Researcher: A tyrosine stands out at this site, among methionines and small helical residues. The target is a molybdenum ABC transporter ATP-binding protein from Beijerinckiaceae, possibly one domain of it: MSGENRPDIKTLASLVFEDGERANFIVEAFVAELSAEGYRLGGVIQLTEAAQSCDCRDTELRNVETGQTFSILQDLGRQSQSCRVDPGAIARAAGEIAGALERSPDLLFINRFGKLEIEGKGLYAEIGAAAMAGVPTLVCVPMRFLGAWRNFTMGLDEELPCSAEALRRWWSAFAVGGAVATIRAGAAS

The starting 63-residue minibinder is: SRLRRLLRSPRGRRLDRRFMRHFLRVLRREGSFRRVFADPNNIFGQVIAEAFGLSPEELEDLA

Co-folded model of the target and the binder:
């Protein structure tokens, strides 16, 4: 209950969502809040887009450390009727996440666990690397892939509903958990 | 077992403490290393393989 029996705060959290634009908005706001508070952030988030006139919405990613953005979709010209993920953009996102891990950020963002990750591709390896390093990490998980996500994590993560309050509560408890770890070390007698 | 020896090695001791506690909890719940390590779509098998440089065959043999 208290002391050494406190549940460990899980460093991996999943933001489980049905509405991707709402999830993106919530995560963007959370990044802005934590950045304004002076936390060191790393990784890649998906941006909220204005309404598009075409059937295929362009997906932009932002490196939360540098602020740079890049498109995840291939430039196939206007003749293409299909949206195709740019393998180069995926590789860039993976490299930026791996690089951020080496700098030990206060919170790492990985957007997202999707079809590629279910197949062991895309950002799959970076999720495992973050967990192995113990870096606090938030992964966005579409509800339709939650079964695959649970099979992958086997209970390693803290699943969060898609709300700003849930994100803030988790982060606040984690920050207290860090303070509790410090208190635990100092109260070893 | 070979898995326990790997986990006690210097490379194994560098794994995050919270990750290892949850991993051991899962191993007890599942009752079998084979269910955890033979499935390529779980994070524990992937992390262990990466941490120790194991092929899929070597990972499966840890059971």
């Amino acid at each position: 209950m208290s002391g050494e029996n406190r549940p460990d705060i899980k460093t991996l959290a999943s933001l489980v969502f049905e509405d991707g634009e709402r999830a993106n908005f919530i995560v963007e706001a959370f990044v802005a809040e934590l950045s304004a508070e002076g936390y060191r952030l790393g990784g890649v988030i998906q941006l909220t887009e204005a309404a598009q006139s075409c059937d295929c919405r362009d997906t932009e990613l932002r490196n939360v450390e540098t602020g740079q953005t890049f498109s995840i979709l291939q430039d196939l010209g206007r003749q293409s009727q299909s949206c195709r993920v740019d393998p180069g953009a995926i590789a860039r996102a993976a490299g930026e996440i791996a690089g951020a891990l080496e700098r030990s950020p206060d919170l790492l963002f990985i957007n997202r666990f999707g079809k590629l990750e279910i197949e062991g591709k895309g950002l799959y390896a970076e999720i495992g690397a973050a967990a192995m390093a113990g870096v606090p990490t938030l992964v966005c998980v579409p509800m339709r892939f939650l079964g695959a996500w649970r099979n992958f994590t086997m209970g390693l993560d803290e699943e969060l509903p898609c709300s700003a309050e849930a994100l803030r509560r988790w982060w606040s408890a984690f920050a207290v958990g860090g303070a509790v770890a410090t208190i635990r070390a100092g109260a070893a007698s | 077992s070979r898995l326990r020896r790997l986990l006690r090695s210097p490379r194994g001791r560098r794994l995050d403490r919270r990750f290892m506690r949850h991993f051991l909890r899962v191993l007890r719940r599942e009752g079998s290393f084979r269910r955890v390590f033979a499935d390529p779509n779980n994070i524990f098998g992937q992390v262990i393989a990466e941490a120790f440089g194991l092929s899929p065959e070597e990972l499966e043999d840890l059971a």

Modeller: All structures and binding outcomes here are computed estimates, and none has been measured.

Researcher: The binder's loop residue N41 only grazes the target's Y124, N151 and F152. Which way does N41R shift affinity?

Modeller: Upward; predicted affinity rises sharply. R41's backbone hydrogen-bonds to the target's Y124. That bond needs no particular side chain, so arginine may help indirectly, by settling the loop. This becomes the parent sequence.

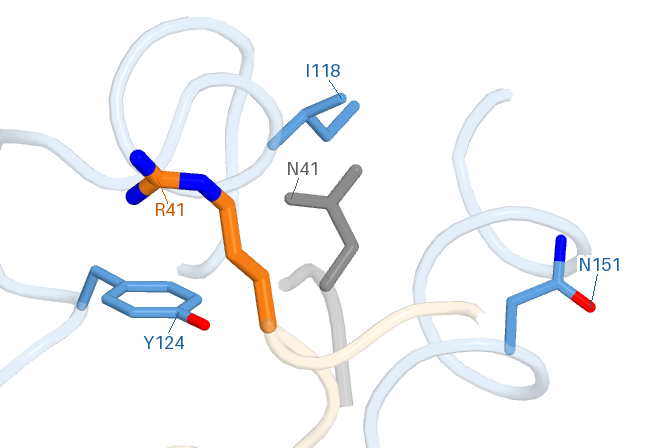
N41R near the target's I118, Y124 and N151, with the old side chain gray, the new one orange and target residues blue. These views use one predicted model apiece and draw its polar contacts as dashes; the text counts only contacts that most of the models share.

Researcher: The binder's F19 rests on the target's L156, and its H22 on K10 and L156. What is your verdict on F19M with H22R?

Modeller: A major hindrance, as predicted, with no reliable bound structure. Losing both rings may loosen the packing around L156, but neither edit can be blamed alone.

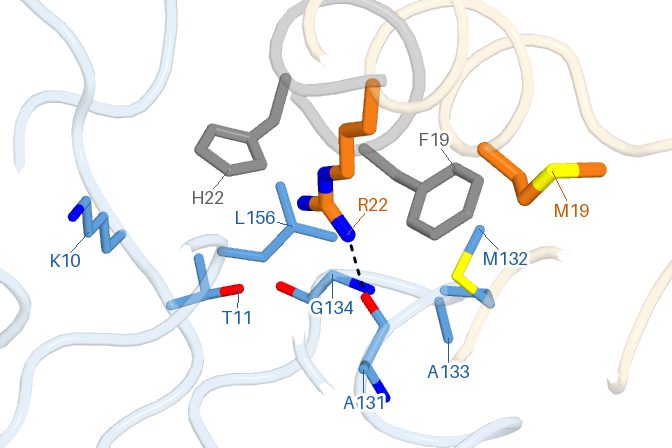
F19M and H22R with the target's K10, T11, A131 and L156.

Researcher: The binder's helical V26 touches the target's M154. What is the impact of V26M?

Modeller: Predicted binding strength decreases. M26 still meets M154, and the binder's H22 gains contact with the target's D8. The contacts don't explain the drop, though a flexible chain may cost more to hold still.

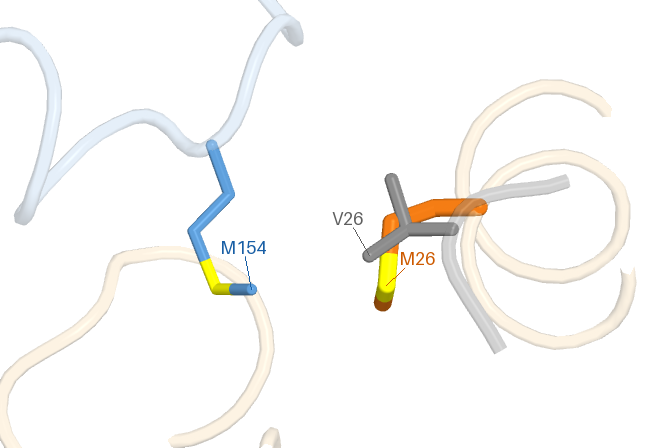
V26M beside the target's M154.

Researcher: The binder's helical A51 just brushes the target's M132. Does A51Q compromise binding?

Modeller: No, it is predicted to roughly match the parent sequence, which stays. Q51 lies against M132, while the binder's D16 loses contact with the target's G134, perhaps an even trade.

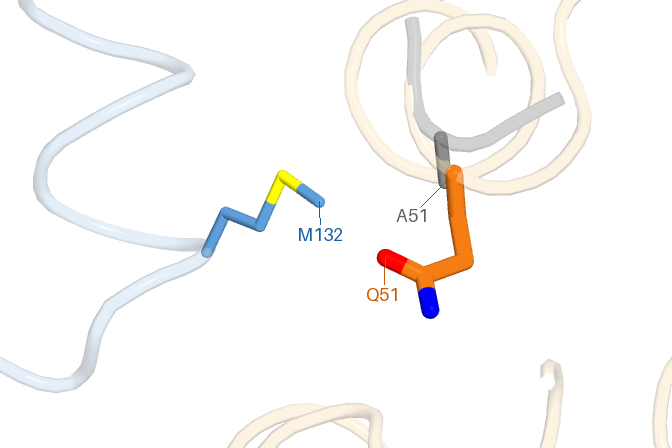
A51Q beside the target's M132.

Researcher: Back to the binder's F19, against the target's L156. Does F19Y make it stick better?

Modeller: No, predicted binding is much worse, and no dependable pose emerges. Tyrosine adds only a hydroxyl, which suggests a snug, nonpolar spot that cannot accommodate it.

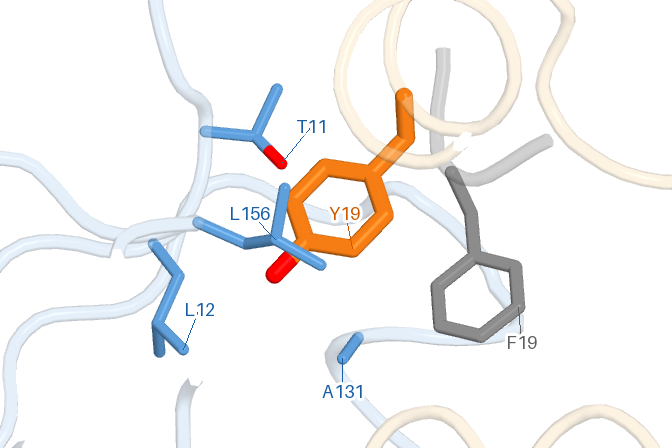
F19Y among the target's T11, L12, A131 and L156.

Researcher: The binder's loop residue N42 contacts the target's F152 and M154. Where does N42V take affinity?

Modeller: Downward; predicted affinity drops steeply, and the binder's placement becomes uncertain. Asparagine can adopt backbone shapes that branched valine resists, so the loop may depend on it.

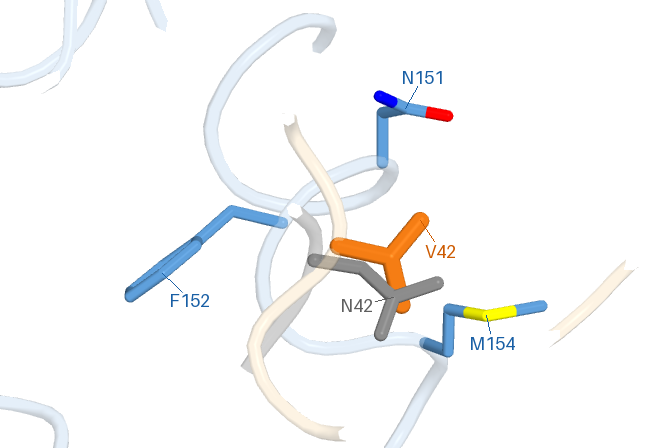
N42V with the target's N151, F152 and M154.

Researcher: The binder's D16, also in a loop, lies against the target's G134. Is D16Y a help, a hindrance or neither?

Modeller: A severe hindrance in the prediction, leaving no convincing complex. A bulky ring may not fit where the binder runs so close to the target's backbone.

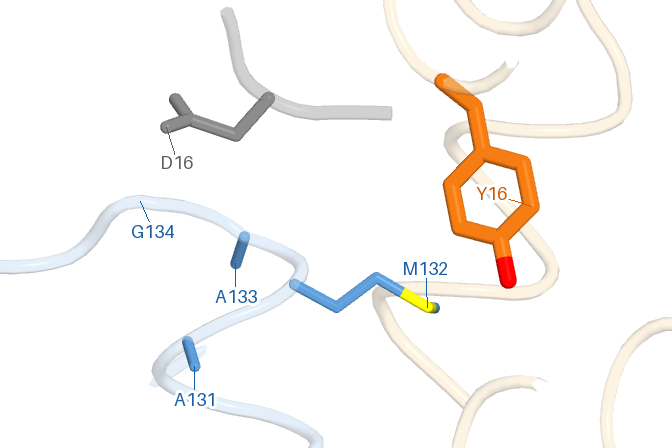
D16Y laid onto the earlier design's pose, beside the target's A131, M132, A133 and G134.

Researcher: The binder's loop residue L15 touches the target's M132, and its helical E50 has no lasting contact. What do L15I and E50R do together?

Modeller: Predicted binding strength increases, and both enter the parent sequence. I15 keeps M132, while R50 reaches the target's A129 and M132. The binder's A51 also settles on M132, D16 makes a backbone-to-backbone hydrogen bond with it, and Q46 bonds to the backbone of the target's G128. Fuller coverage of M132 plausibly helps, but neither edit can be credited separately.

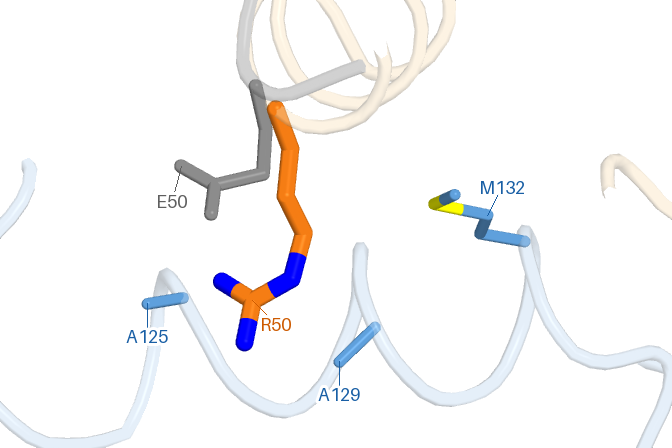
E50R with the target's A125, A129 and M132.

Researcher: The binder's N42 still sits against the target's F152 and M154. Does N42Y compromise binding?

Modeller: Yes, heavily, by the prediction. Y42 keeps only M154. The binder's F19 gains the target's M132, but R18 loses the target's T11 and G134, and R41 loses its bond to Y124. As with valine, the loop seems to need asparagine's compact, polar shape.

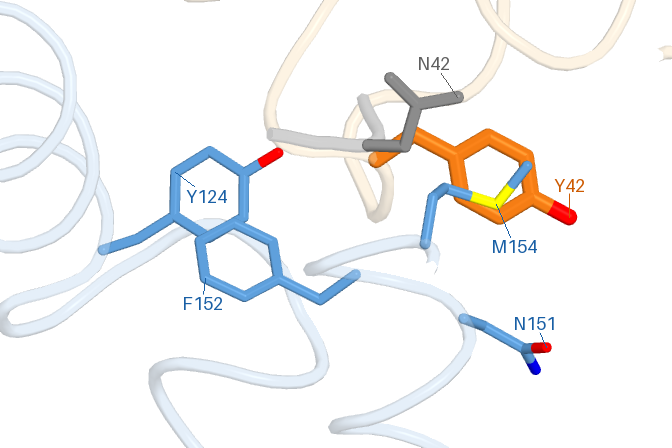
N42Y with the target's Y124, N151, F152 and M154.

Researcher: The binder's R41 bonds through its backbone to the target's Y124. Does R41I improve the grip?

Modeller: No, it makes predicted binding worse, although I41 keeps the bond and adds packing against Y124. Arginine's charge might suit the target's nearby E119, but no salt bridge appears.

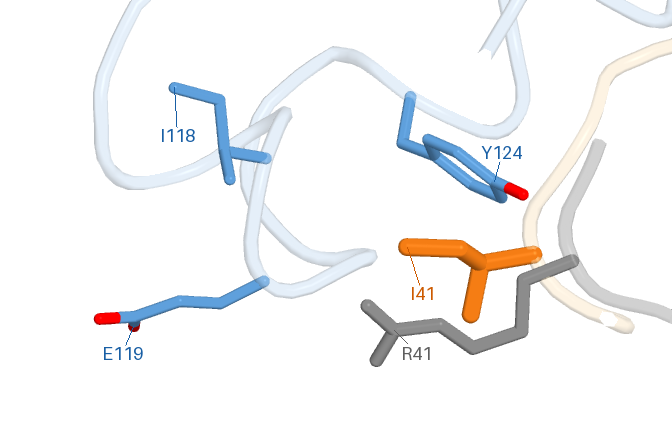
R41I near the target's I118, E119 and Y124.

Researcher: Starting from the same R41, bonded to the target's Y124, which way does the reversal R41N move affinity?

Modeller: Downward; affinity is expected to fall. N41 now makes that backbone bond too, so the bond cannot explain arginine's advantage. Its length or charge may matter, though the contacts leave this open.

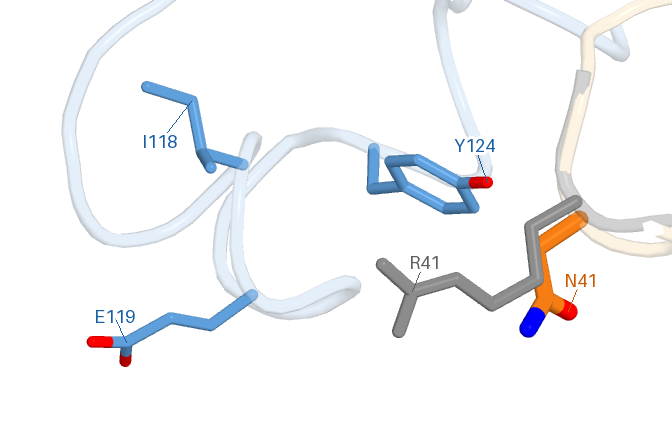
R41N near the target's I118, E119 and Y124.

Researcher: The binder's helical V36 skims the target's M154, and its A51 rests on M132. Your verdict on V36W with A51I?

Modeller: A large predicted hindrance, with no trustworthy pose. Extra bulk could crowd the interface or disturb the binder's fold, and either edit might be responsible.

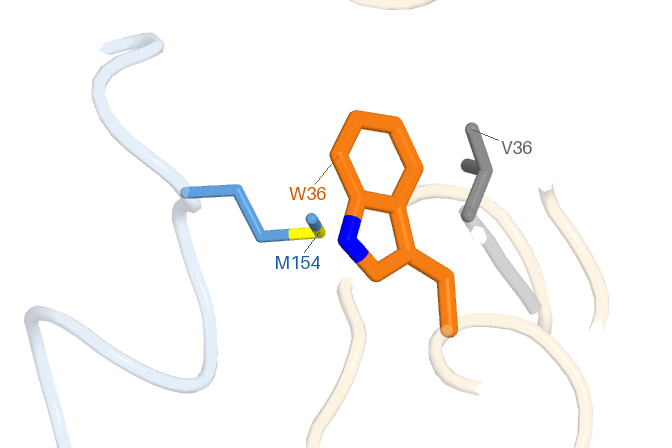
V36W laid onto the earlier design's pose, near the target's M154.

Researcher: The binder's helical F44 covers the target's M154 and L156. How does F44M affect binding?

Modeller: Predicted strength is essentially unaffected, so F44 stays. M44 covers the same residues, though the binder's Q46 loses its hydrogen bonds to the backbone of the target's Y124 and G128. Nonpolar bulk seems sufficient at 44.

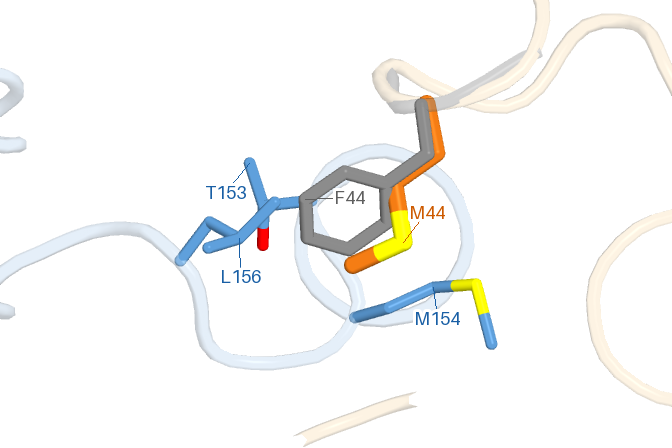
F44M with the target's T153, M154 and L156.

Researcher: The binder's F19 now contacts the target's A131 and L156. Does F19R compromise binding?

Modeller: Yes, the predicted loss is large, and no credible pose remains. Burying a charge between nonpolar side chains is probably costly, consistent with the other replacements in suggesting a close fit for phenylalanine.

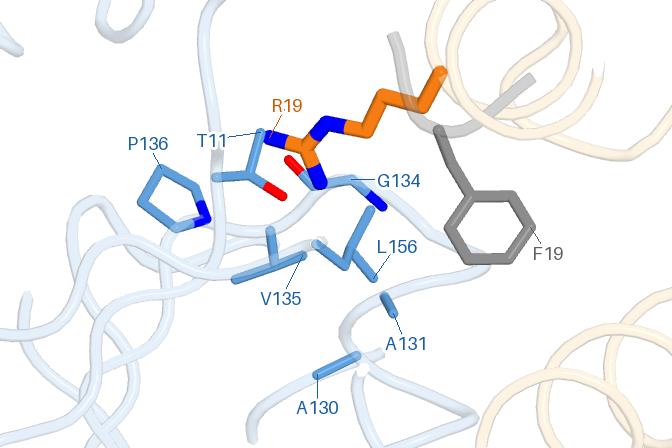
F19R laid onto the earlier design's pose, among target residues including T11, A131, V135 and L156.

Researcher: The binder's helical Q46 lies on the target's Y124 and G128 and hydrogen-bonds to the backbone of both. Does Q46L make it stick better?

Modeller: Yes, predicted binding improves, and the edit is kept. L46 gives up the bonds, stays on Y124 and G128, and reaches the target's F152. Nonpolar packing among these rings apparently outweighs hydrogen bonds that water could also supply.

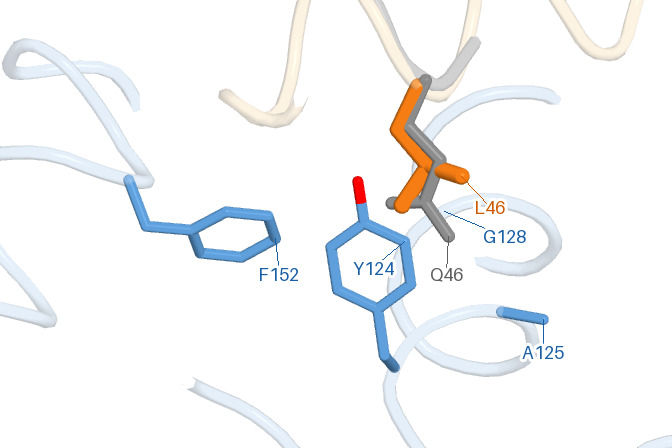
Q46L with the target's Y124, A125, G128 and F152.

Researcher: Which design is best overall?

Modeller: The one carrying L15I, N41R, Q46L and E50R, predicted to bind far better than the start, with a confidently modelled interface: SRLRRLLRSPRGRRIDRRFMRHFLRVLRREGSFRRVFADPRNIFGLVIARAFGLSPEELEDLA

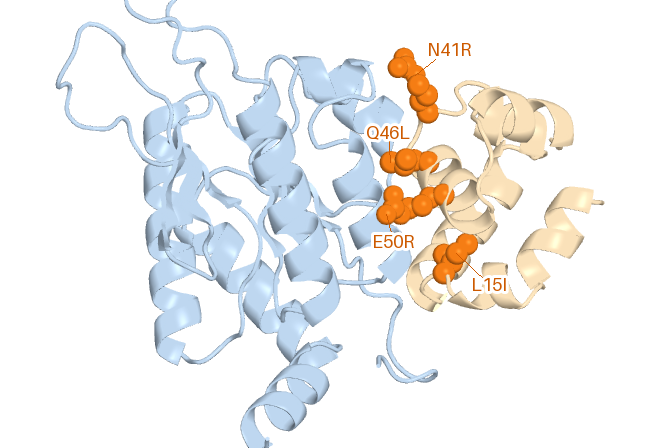
The final complex, with the target pale blue, the binder pale orange and side chains that differ from the start as orange spheres.

Researcher: So what does this target want from a binder?

Modeller: The predictions favor a nonpolar core: the binder's F19 on the target's A131 and L156, phenylalanine or methionine at 44 over M154 and L156, and L46 against Y124, G128 and F152. The binder's I15, V47, R50 and A51 surround the target's M132. Backbone hydrogen bonds join the binder's D16 to the target's M132, R41 to Y124 and I43 to F152, while the binder's R21 and R25 form salt bridges with the target's D8. I43, V47 and those salt bridges are untested by edits.

In the binder, the predictions favor arginine at 41 and keeping D16, V26 and N42. They argue against a hydroxyl or charge at 19, tyrosine at 16 or 42, valine at 42, methionine at 26, and enlarging 36 and 51 together.